# Changing an antibody Fv against an SGNH hydrolase-type protein

The target was the SGNH hydrolase-type esterase domain-containing protein from Aquisphaera giovannonii.

Target sequence: MLVAGDFADFVRVIRSRLPKTEIVFIGSSPAPVRWGQADKNRELNRLVREMALSMPRVTFVDAFDVPLGPDGQARPELFVEDRLHFSPEGYRLLADRVRPFLAD

Starting Fv, numbered sequentially along each chain: VH: EVKLDETGGGLVQPGRPMKLSCVASGFDFEFRLINWVRQSPEKGLEWVAQILPKLLSYETYYSDSVKGRFTISRDDSKSSVYLQMNNLRAEDMGIYYCTSGYKGFQYWGQGTLVTVSA VL: DVVMTQTPLSLPVSLGDQASISCRSSQSLLYSNGDSFLHWYLQKPGQSPKLLIYKASNRASGVPDRFSGSGSGTDFTLKISRVEAEDLGVYFCSQQLDYPYTFGGGTKLEIK

Predicted complex (target, then binder):
């Protein structure tokens, strides 16, 4: 798994040998401790999505809303005590979002 | 307005080096892959090299005809891409363009002429 | 390497004619998401190439609707419904699916 340096907190990169894609960018999600950066998360996701669209065999997975509840706010139970990193349940939801793009 | 401006071309003797530069403005340079493409009357348009953005570790790719002799690099702080050309040959002669964008070779500079002559 | 073959090499027209240019690739340019990574460019005399059509059928910004692209996989066509003087020049197709990226040899659109 390849994680981009300057965007490591917000964007993940998966390298794959699957026939449909070689690189998967996983878009950033707003965390409770960084909620004030939600607009920056959206702009970063847009830029990474546009980069991925310019390249064959590169896919962008929108994960922005994975930690959000019906009120549009981050669900605290999906994060560990630092309110930044996903809990095990948070990672399970993220994995569910990503899995279809990795299936063969 | 997107602009790409190539410089550094000129006359060079076979076997000698030359370095091309391309300065970009008007787009999100640090998220964009950049290519060098050259054009000659004999071979038409030929892709030469590509450098990926920082997010993809600045990975580089080359055509077989230049691999080992040419090096593409970039400096995101200057919105610039470079092509170091070593051991130039007559077959390297042509107009060199830098290109970028989201859609094929979307943006092109005006080109810089490289002439290889004894 | 993917070989790109354009026909015709020269296409003489009268202004107002329809023009049709063919591009064939030696390998499929179709990606699994349904996109074909085939692009069309126009190079006018004394200028750099400019993008006309990307991914086989999408017009680039500012390109008149008299330009249309079609095809998928290995066979592609660029059509100009009513040729104007500003359309004269050399048309290139290119593939950007697999390294090395390759171009067709060009089609010169010129006045009879």
């Amino acid at each position: 798994m390849l994680v981009a340096g300057d965007f490591a907190d917000f964007v993940r990169v998966i390298r794959s040998r699957l026939p449909k894609t070689e690189i998967v960018f996983i878009g950033s999600s707003p965390a409770p401790v960084r909620w004030g950066q939600a607009d920056k998360n959206r702009e970063l996701n847009r830029l990474v999505r546009e980069m991925a669209l310019s390249m064959p065999r590169v896919t962008f997975v929108d994960a922005f809303d994975v930690p959000l509840g019906p009120d549009g706010q981050a669900r605290p139970e999906l994060f560990v005590e630092d309110r930044l990193h996903f809990s095990p349940e948070g990672y399970r939801l993220l994995a569910d979002r990503v899995r279809p793009f990795l299936a063969d | 307005e997107v602009k790409l401006d190539e410089t550094g071309g000129g006359l060079v003797q076979p076997g000698r080096p030359m370095k091309l530069s391309c300065v970009a403005s008007g787009f999100d340079f640090e998220f964009r892959l950049i290519n060098w493409v050259r054009q000659s009357p004999e071979k038409g348009l030929e892709w030469v090299a590509q450098i990926l953005p920082k997010l993809l570790s600045y990975e580089t790719y080359y055509s077989d005809s230049v691999k080992g002799r040419f090096t593409i690099s970039r400096d995101d702080s200057k919105s610039s891409v470079y092509l170091q050309m070593n051991n130039l040959r007559a077959e390297d002669m042509g107009i060199y363009y830098c290109t970028s964008g989201y859609k094929g070779f979307q943006y092109w500079g005006q080109g810089t002429l490289v002439t290889v002559s004894a | 390497d993917v070989v790109m073959t354009q026909t015709p090499l020269s296409l003489p027209v009268s202004l107002g004619d329809q023009a049709s240019i063919s591009c064939r690739s030696s390998q499929s340019l179709l990606y699994s998401n349904g996109d074909s990574f085939l692009h069309w460019y126009l190079q006018k005399p004394g200028q750099s190439p400019k993008l006309l059509i990307y991914k086989a059928s999408n017009r680039a910004s500012g390109v008149p609707d008299r330009f249309s692209g079609s095809g998928s996989g290995t066979d592609f066509t660029l059509k100009i419904s009513r040729v104007e003087a500003e359309d004269l020049g050399v048309y290139f197709c290119s593939q950007q699916l697999d390294y090395p990226y390759t171009f067709g040899g060009g089609t010169k659109l010129e006045i009879k």

All structures and effects on binding described here were computed, and none was measured in the lab.

## 1. Light D98P

In the starting design, light D98 in CDR-L3 formed a salt bridge with target R57. Replacing it with proline was predicted to impair binding. The mutant could not be placed reliably on the target, so its contacts were unknown. Proline has no charge to offer arginine and also restricts the backbone, either of which may have mattered.

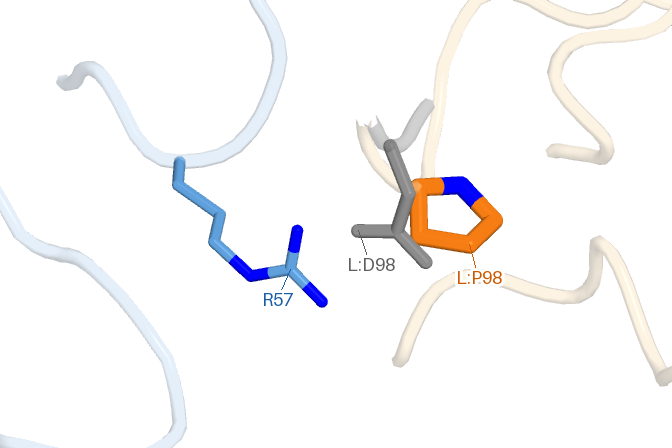
Light D98P overlaid on the baseline pose near target R57, with the old side chain in gray, the new one in orange and the target in blue. In every panel, a dashed line is a polar contact in that particular model; the discussion ignores those that don't recur across predictions.

## 2. Light S32K

Light S32 in CDR-L1 had no consistent contact with the target. With lysine there, predicted affinity rose, and this mutant became the baseline.

The lysine formed a salt bridge with target E22, and neighboring light Y31 gained a hydrogen bond to the same glutamate. Meanwhile, light F37 lost contact with target M55, and light K55 lost its hydrogen bond to the backbone of target L53. The gain probably came from a larger side chain reaching a surface that serine could not, though charge need not have been the cause.

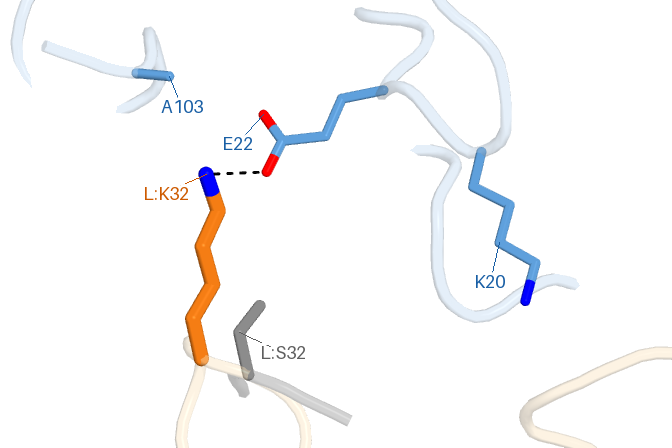
Light S32K with target K20, E22 and A103.

## 3. Light Y31L/K55I

Light Y31 in CDR-L1 hydrogen-bonded to target E22 and lay against target P56 and R57, while light K55 in CDR-L2 only grazed target L53. Changing them to leucine and isoleucine was predicted to diminish binding sharply, and no dependable pose emerged. Leucine lacks both the hydroxyl and the flat ring of tyrosine, which offered a plausible explanation, but the two changes were not tested separately.

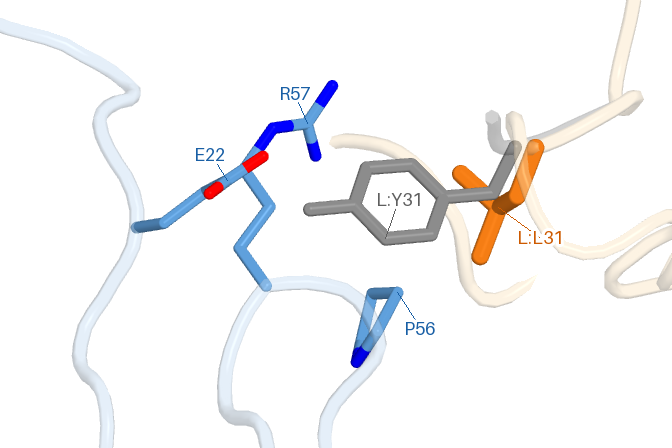
Light Y31L superimposed on the baseline pose, with target E22, P56 and R57.

## 4. Heavy P53I

Heavy P53 in CDR-H2 rested against target M51. Predicted affinity fell steeply when it became isoleucine, and the complex could not be modelled with confidence. Since isoleucine is also nonpolar, a greasy side chain was apparently not enough. The proline ring may have held the loop in a shape that presented the neighboring leucines to the target.

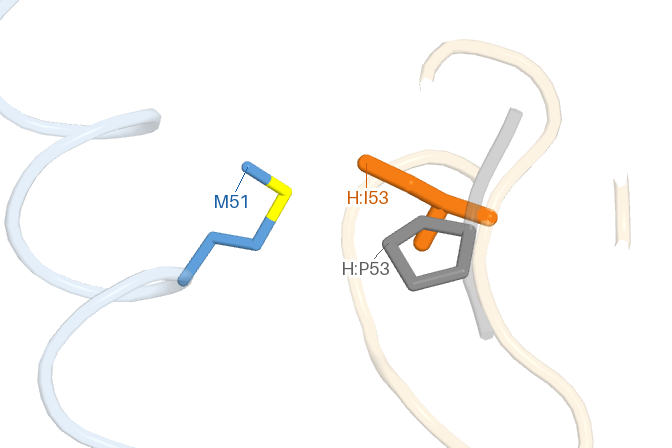
Heavy P53I laid over the baseline pose beside target M51.

## 5. Heavy L52Y/L56P

This mutant changed two CDR-H2 leucines: heavy L52, which touched target M55, and heavy L56, which touched target F25, M51 and M55. The pair was predicted to be very harmful and left the binding geometry uncertain. Tyrosine may have crowded the methionine, while proline may have bent the loop and withdrawn a side chain from this hydrophobic patch. Neither could be blamed alone.

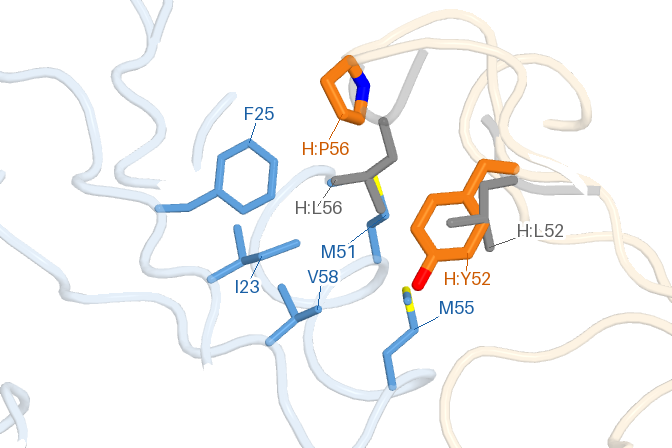
Heavy L52Y/L56P overlaid on the baseline pose, with target I23, F25, M51, M55 and V58.

## 6. Heavy Y102R/light L97M

Heavy Y102 in CDR-H3 lay across target E50, L53 and S54. Light L97 in CDR-L3 touched target P56 and made a backbone hydrogen bond to target R57. Introducing arginine and methionine was expected to reduce affinity greatly.

No trustworthy pose was available to show why. An arginine near a glutamate can look attractive, but any such benefit was evidently outweighed by the cost of one or both changes.

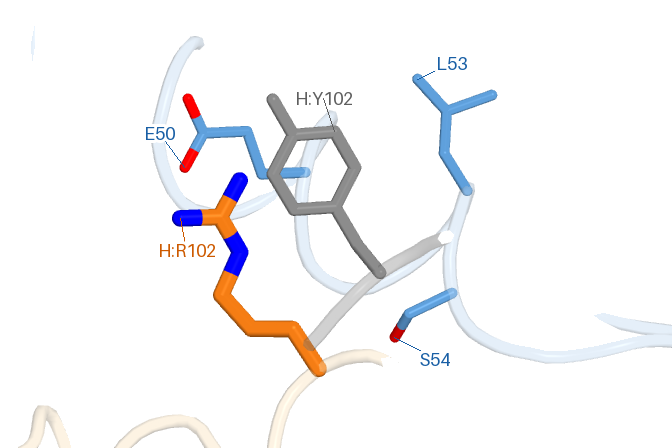
Heavy Y102R with target E50, L53 and S54.

## 7. Heavy D28A/Y102L

Heavy D28 in CDR-H1 touched target L47 and sat near the like charge of target E50. It became alanine, while heavy Y102, on target E50, L53 and S54, became leucine. Predicted affinity hardly moved, and the baseline was kept.

The alanine only brushed target L47, the leucine kept contact with target E50 and S54, and light F37 regained target M55. Relief of charge repulsion may have offset the thinner packing, or neither position contributed much.

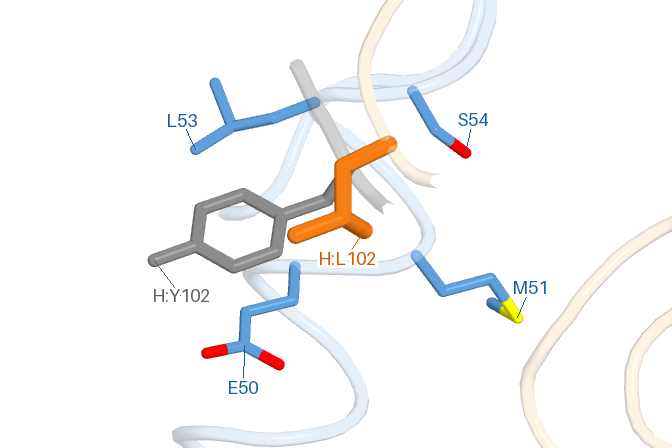
Heavy Y102L with target E50, M51, L53 and S54.

## 8. Light F37W

Light F37 in CDR-L1 leaned on target P56. Enlarging it to tryptophan was predicted to improve binding, and the change joined light S32K in the baseline. The new side chain covered target S54, M55 and P56, where a helix gives way to a loop. Its broader ring system probably filled space that phenylalanine had left open.

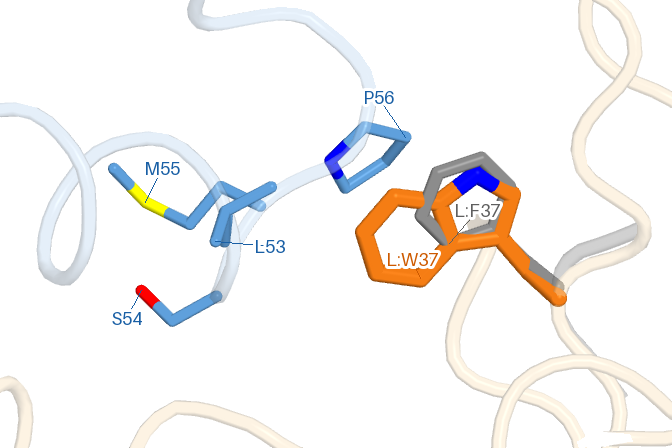
Light F37W with target L53, S54, M55 and P56.

## 9. Heavy F31W/Y102M

Heavy F31 in CDR-H1 sat against target L44 and L47, and heavy Y102 against target E50, L53 and S54. Changing them to tryptophan and methionine was predicted to be harmless but no help, so neither was retained.

The tryptophan added target V48 to its contacts, whereas the methionine reached only target E50. Light Y31 also lost its packing against target P56, and light L97 its hydrogen bond to target R57. Gains and losses may have cancelled.

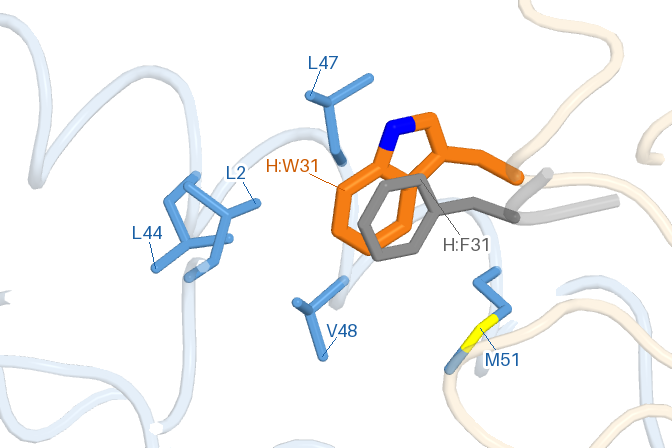
Heavy F31W with target L2, L44, L47, V48 and M51.

## 10. Heavy L52F

Heavy L52, in contact with target M55, was changed on its own to phenylalanine. This was expected to reduce affinity.

The ring still met target M55, and light Y31 gained packing against target E22. However, heavy D28 lost target L47, heavy L56 lost target M51, and heavy Y102 lost target E50. This pattern suggested that the extra bulk nudged the heavy chain away from the helix.

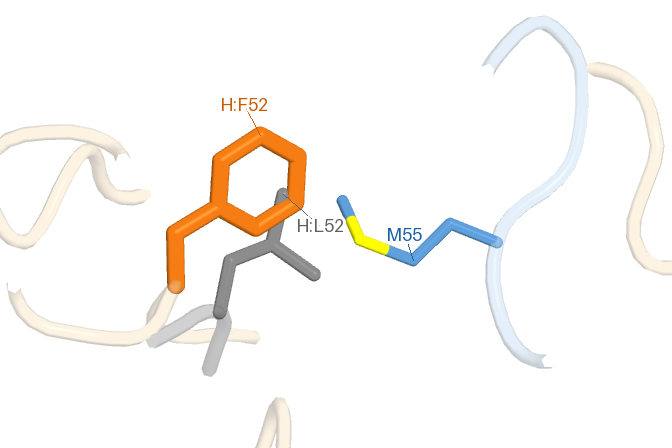
Heavy L52F beside target M55.

## 11. Heavy L52V/light K55A

Here heavy L52, on target M55, became valine, and light K55, in glancing contact with target L53, became alanine. Predicted affinity fell.

Valine scarcely reached the methionine, alanine made no lasting contact, and light Y31 lost its hydrogen bond to target E22. Together with the phenylalanine result, this suggested that leucine was the best-fitting size tried at heavy 52, although the light change may have shared the blame.

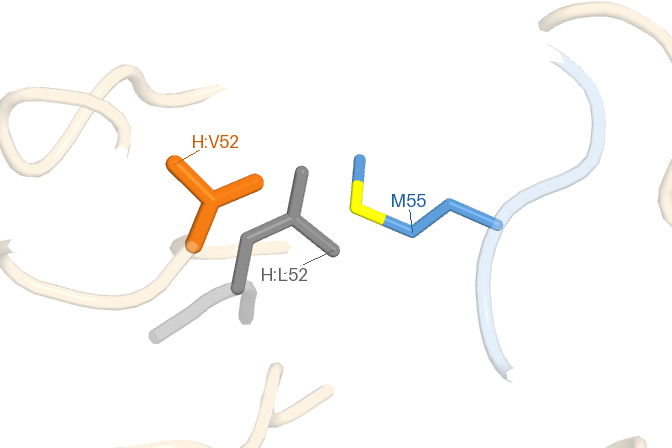
Heavy L52V beside target M55.

## 12. Light K32V

In the baseline, light K32 formed salt bridges with target E22 and D104. Swapping it for valine left predicted affinity about level, and lysine stayed.

Valine packed against target K20 instead, while heavy L56 lost contact with target M55. The salt bridges therefore seemed replaceable. What lysine and valine shared, and serine lacked, was steady contact with this part of the target.

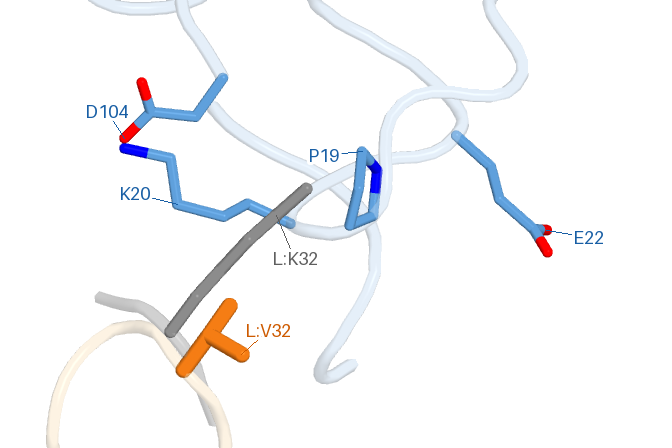
Light K32V with target P19, K20, E22 and D104.

## 13. Heavy L56Y

Heavy L56 was nestled among target I23, F25, M51 and M55. Tyrosine in its place was predicted to impair binding severely, with no convincing placement of the Fv. A long, rigid ring with a polar tip probably could not fit this nonpolar site. This time the damage traced to heavy 56 alone.

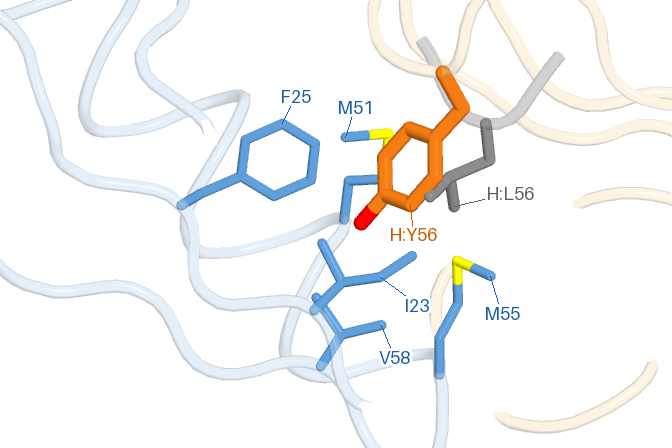
Heavy L56Y superimposed on the baseline pose, with target I23, F25, M51, M55 and V58.

## 14. Heavy Y102S

Heavy Y102, spanning target E50, L53 and S54, was cut down to serine. The change was predicted to be neutral and was not carried forward. Serine only skimmed those same residues, so the packing of the tyrosine apparently brought little net benefit.

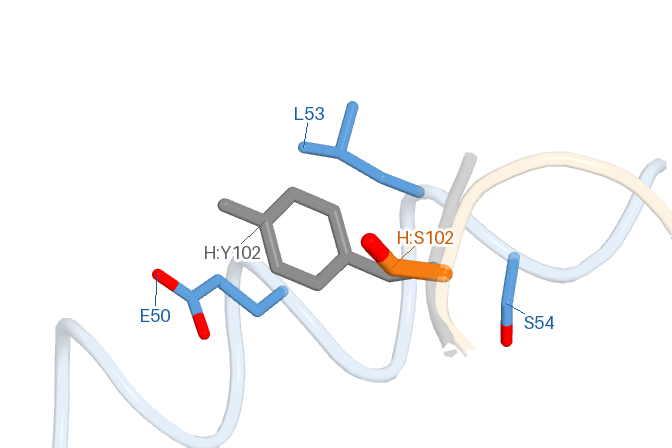
Heavy Y102S with target E50, L53 and S54.

## 15. Heavy D28P/Y102F

In the baseline, heavy D28 formed a salt bridge with target R46 and touched target L47, but remained close to negatively charged target E50. Heavy Y102 still covered target E50, L53 and S54. Proline and phenylalanine at these positions were predicted to boost binding, and both entered the baseline.

Each kept the packing partners of its predecessor, although the salt bridge disappeared and heavy L56 lost target M55. Removing a repulsive charge, stiffening CDR-H1 or shedding a hydroxyl could each have helped. The contacts did not settle this, and neither change was tried alone.

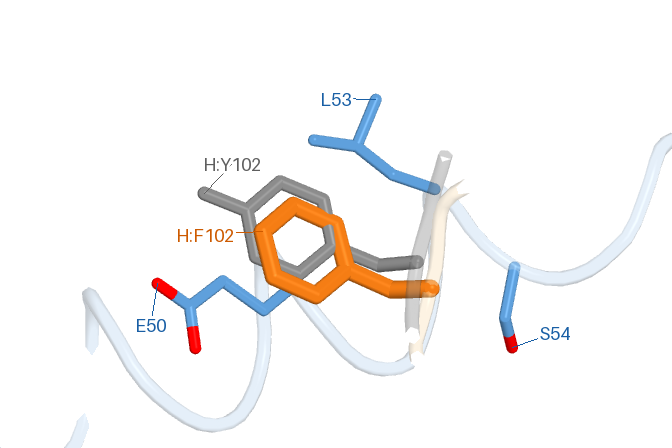
Heavy Y102F with target E50, L53 and S54.

## The final design

The best design combined light S32K/F37W with heavy D28P/Y102F. Its predicted binding was far better than that of the start, and its interface was modelled with moderate confidence.

Final sequence: VH: EVKLDETGGGLVQPGRPMKLSCVASGFPFEFRLINWVRQSPEKGLEWVAQILPKLLSYETYYSDSVKGRFTISRDDSKSSVYLQMNNLRAEDMGIYYCTSGFKGFQYWGQGTLVTVSA VL: DVVMTQTPLSLPVSLGDQASISCRSSQSLLYKNGDSWLHWYLQKPGQSPKLLIYKASNRASGVPDRFSGSGSGTDFTLKISRVEAEDLGVYFCSQQLDYPYTFGGGTKLEIK

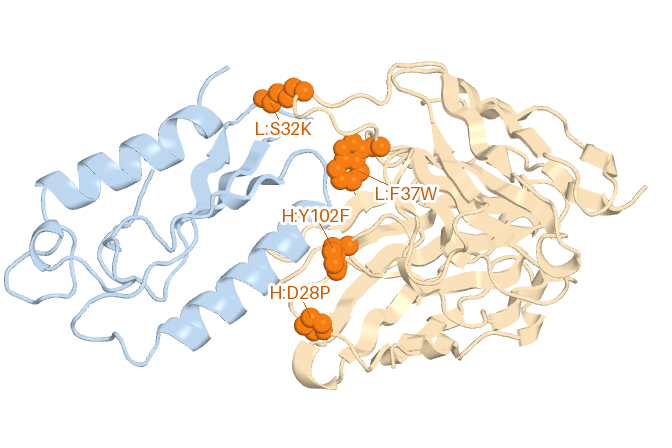
The whole final complex, with the target in pale blue, the binder in pale orange and the changed side chains as orange spheres.

## What this target wanted from a binder

The predictions favored compact, nonpolar CDR-H2 side chains against the patch around target F25, M51 and M55. Heavy L52, P53 and L56 appeared to carry this region, alongside the untested heavy L55. Nearby, a broad tryptophan at light 37 suited target S54 to P56.

Around target E22, P56 and R57, the predictions favored an aspartate at light 98 and a side chain able to reach the target at light 32, whether lysine or valine. Light Y31 and L97 looked worth keeping, though each was changed only as part of a pair.

Along the target helix, heavy 102 was tolerant, and the best prediction paired phenylalanine there with proline at heavy 28. The clearest changes to avoid were aromatic rings at heavy 52 or 56, isoleucine in place of heavy P53, and proline in place of light D98.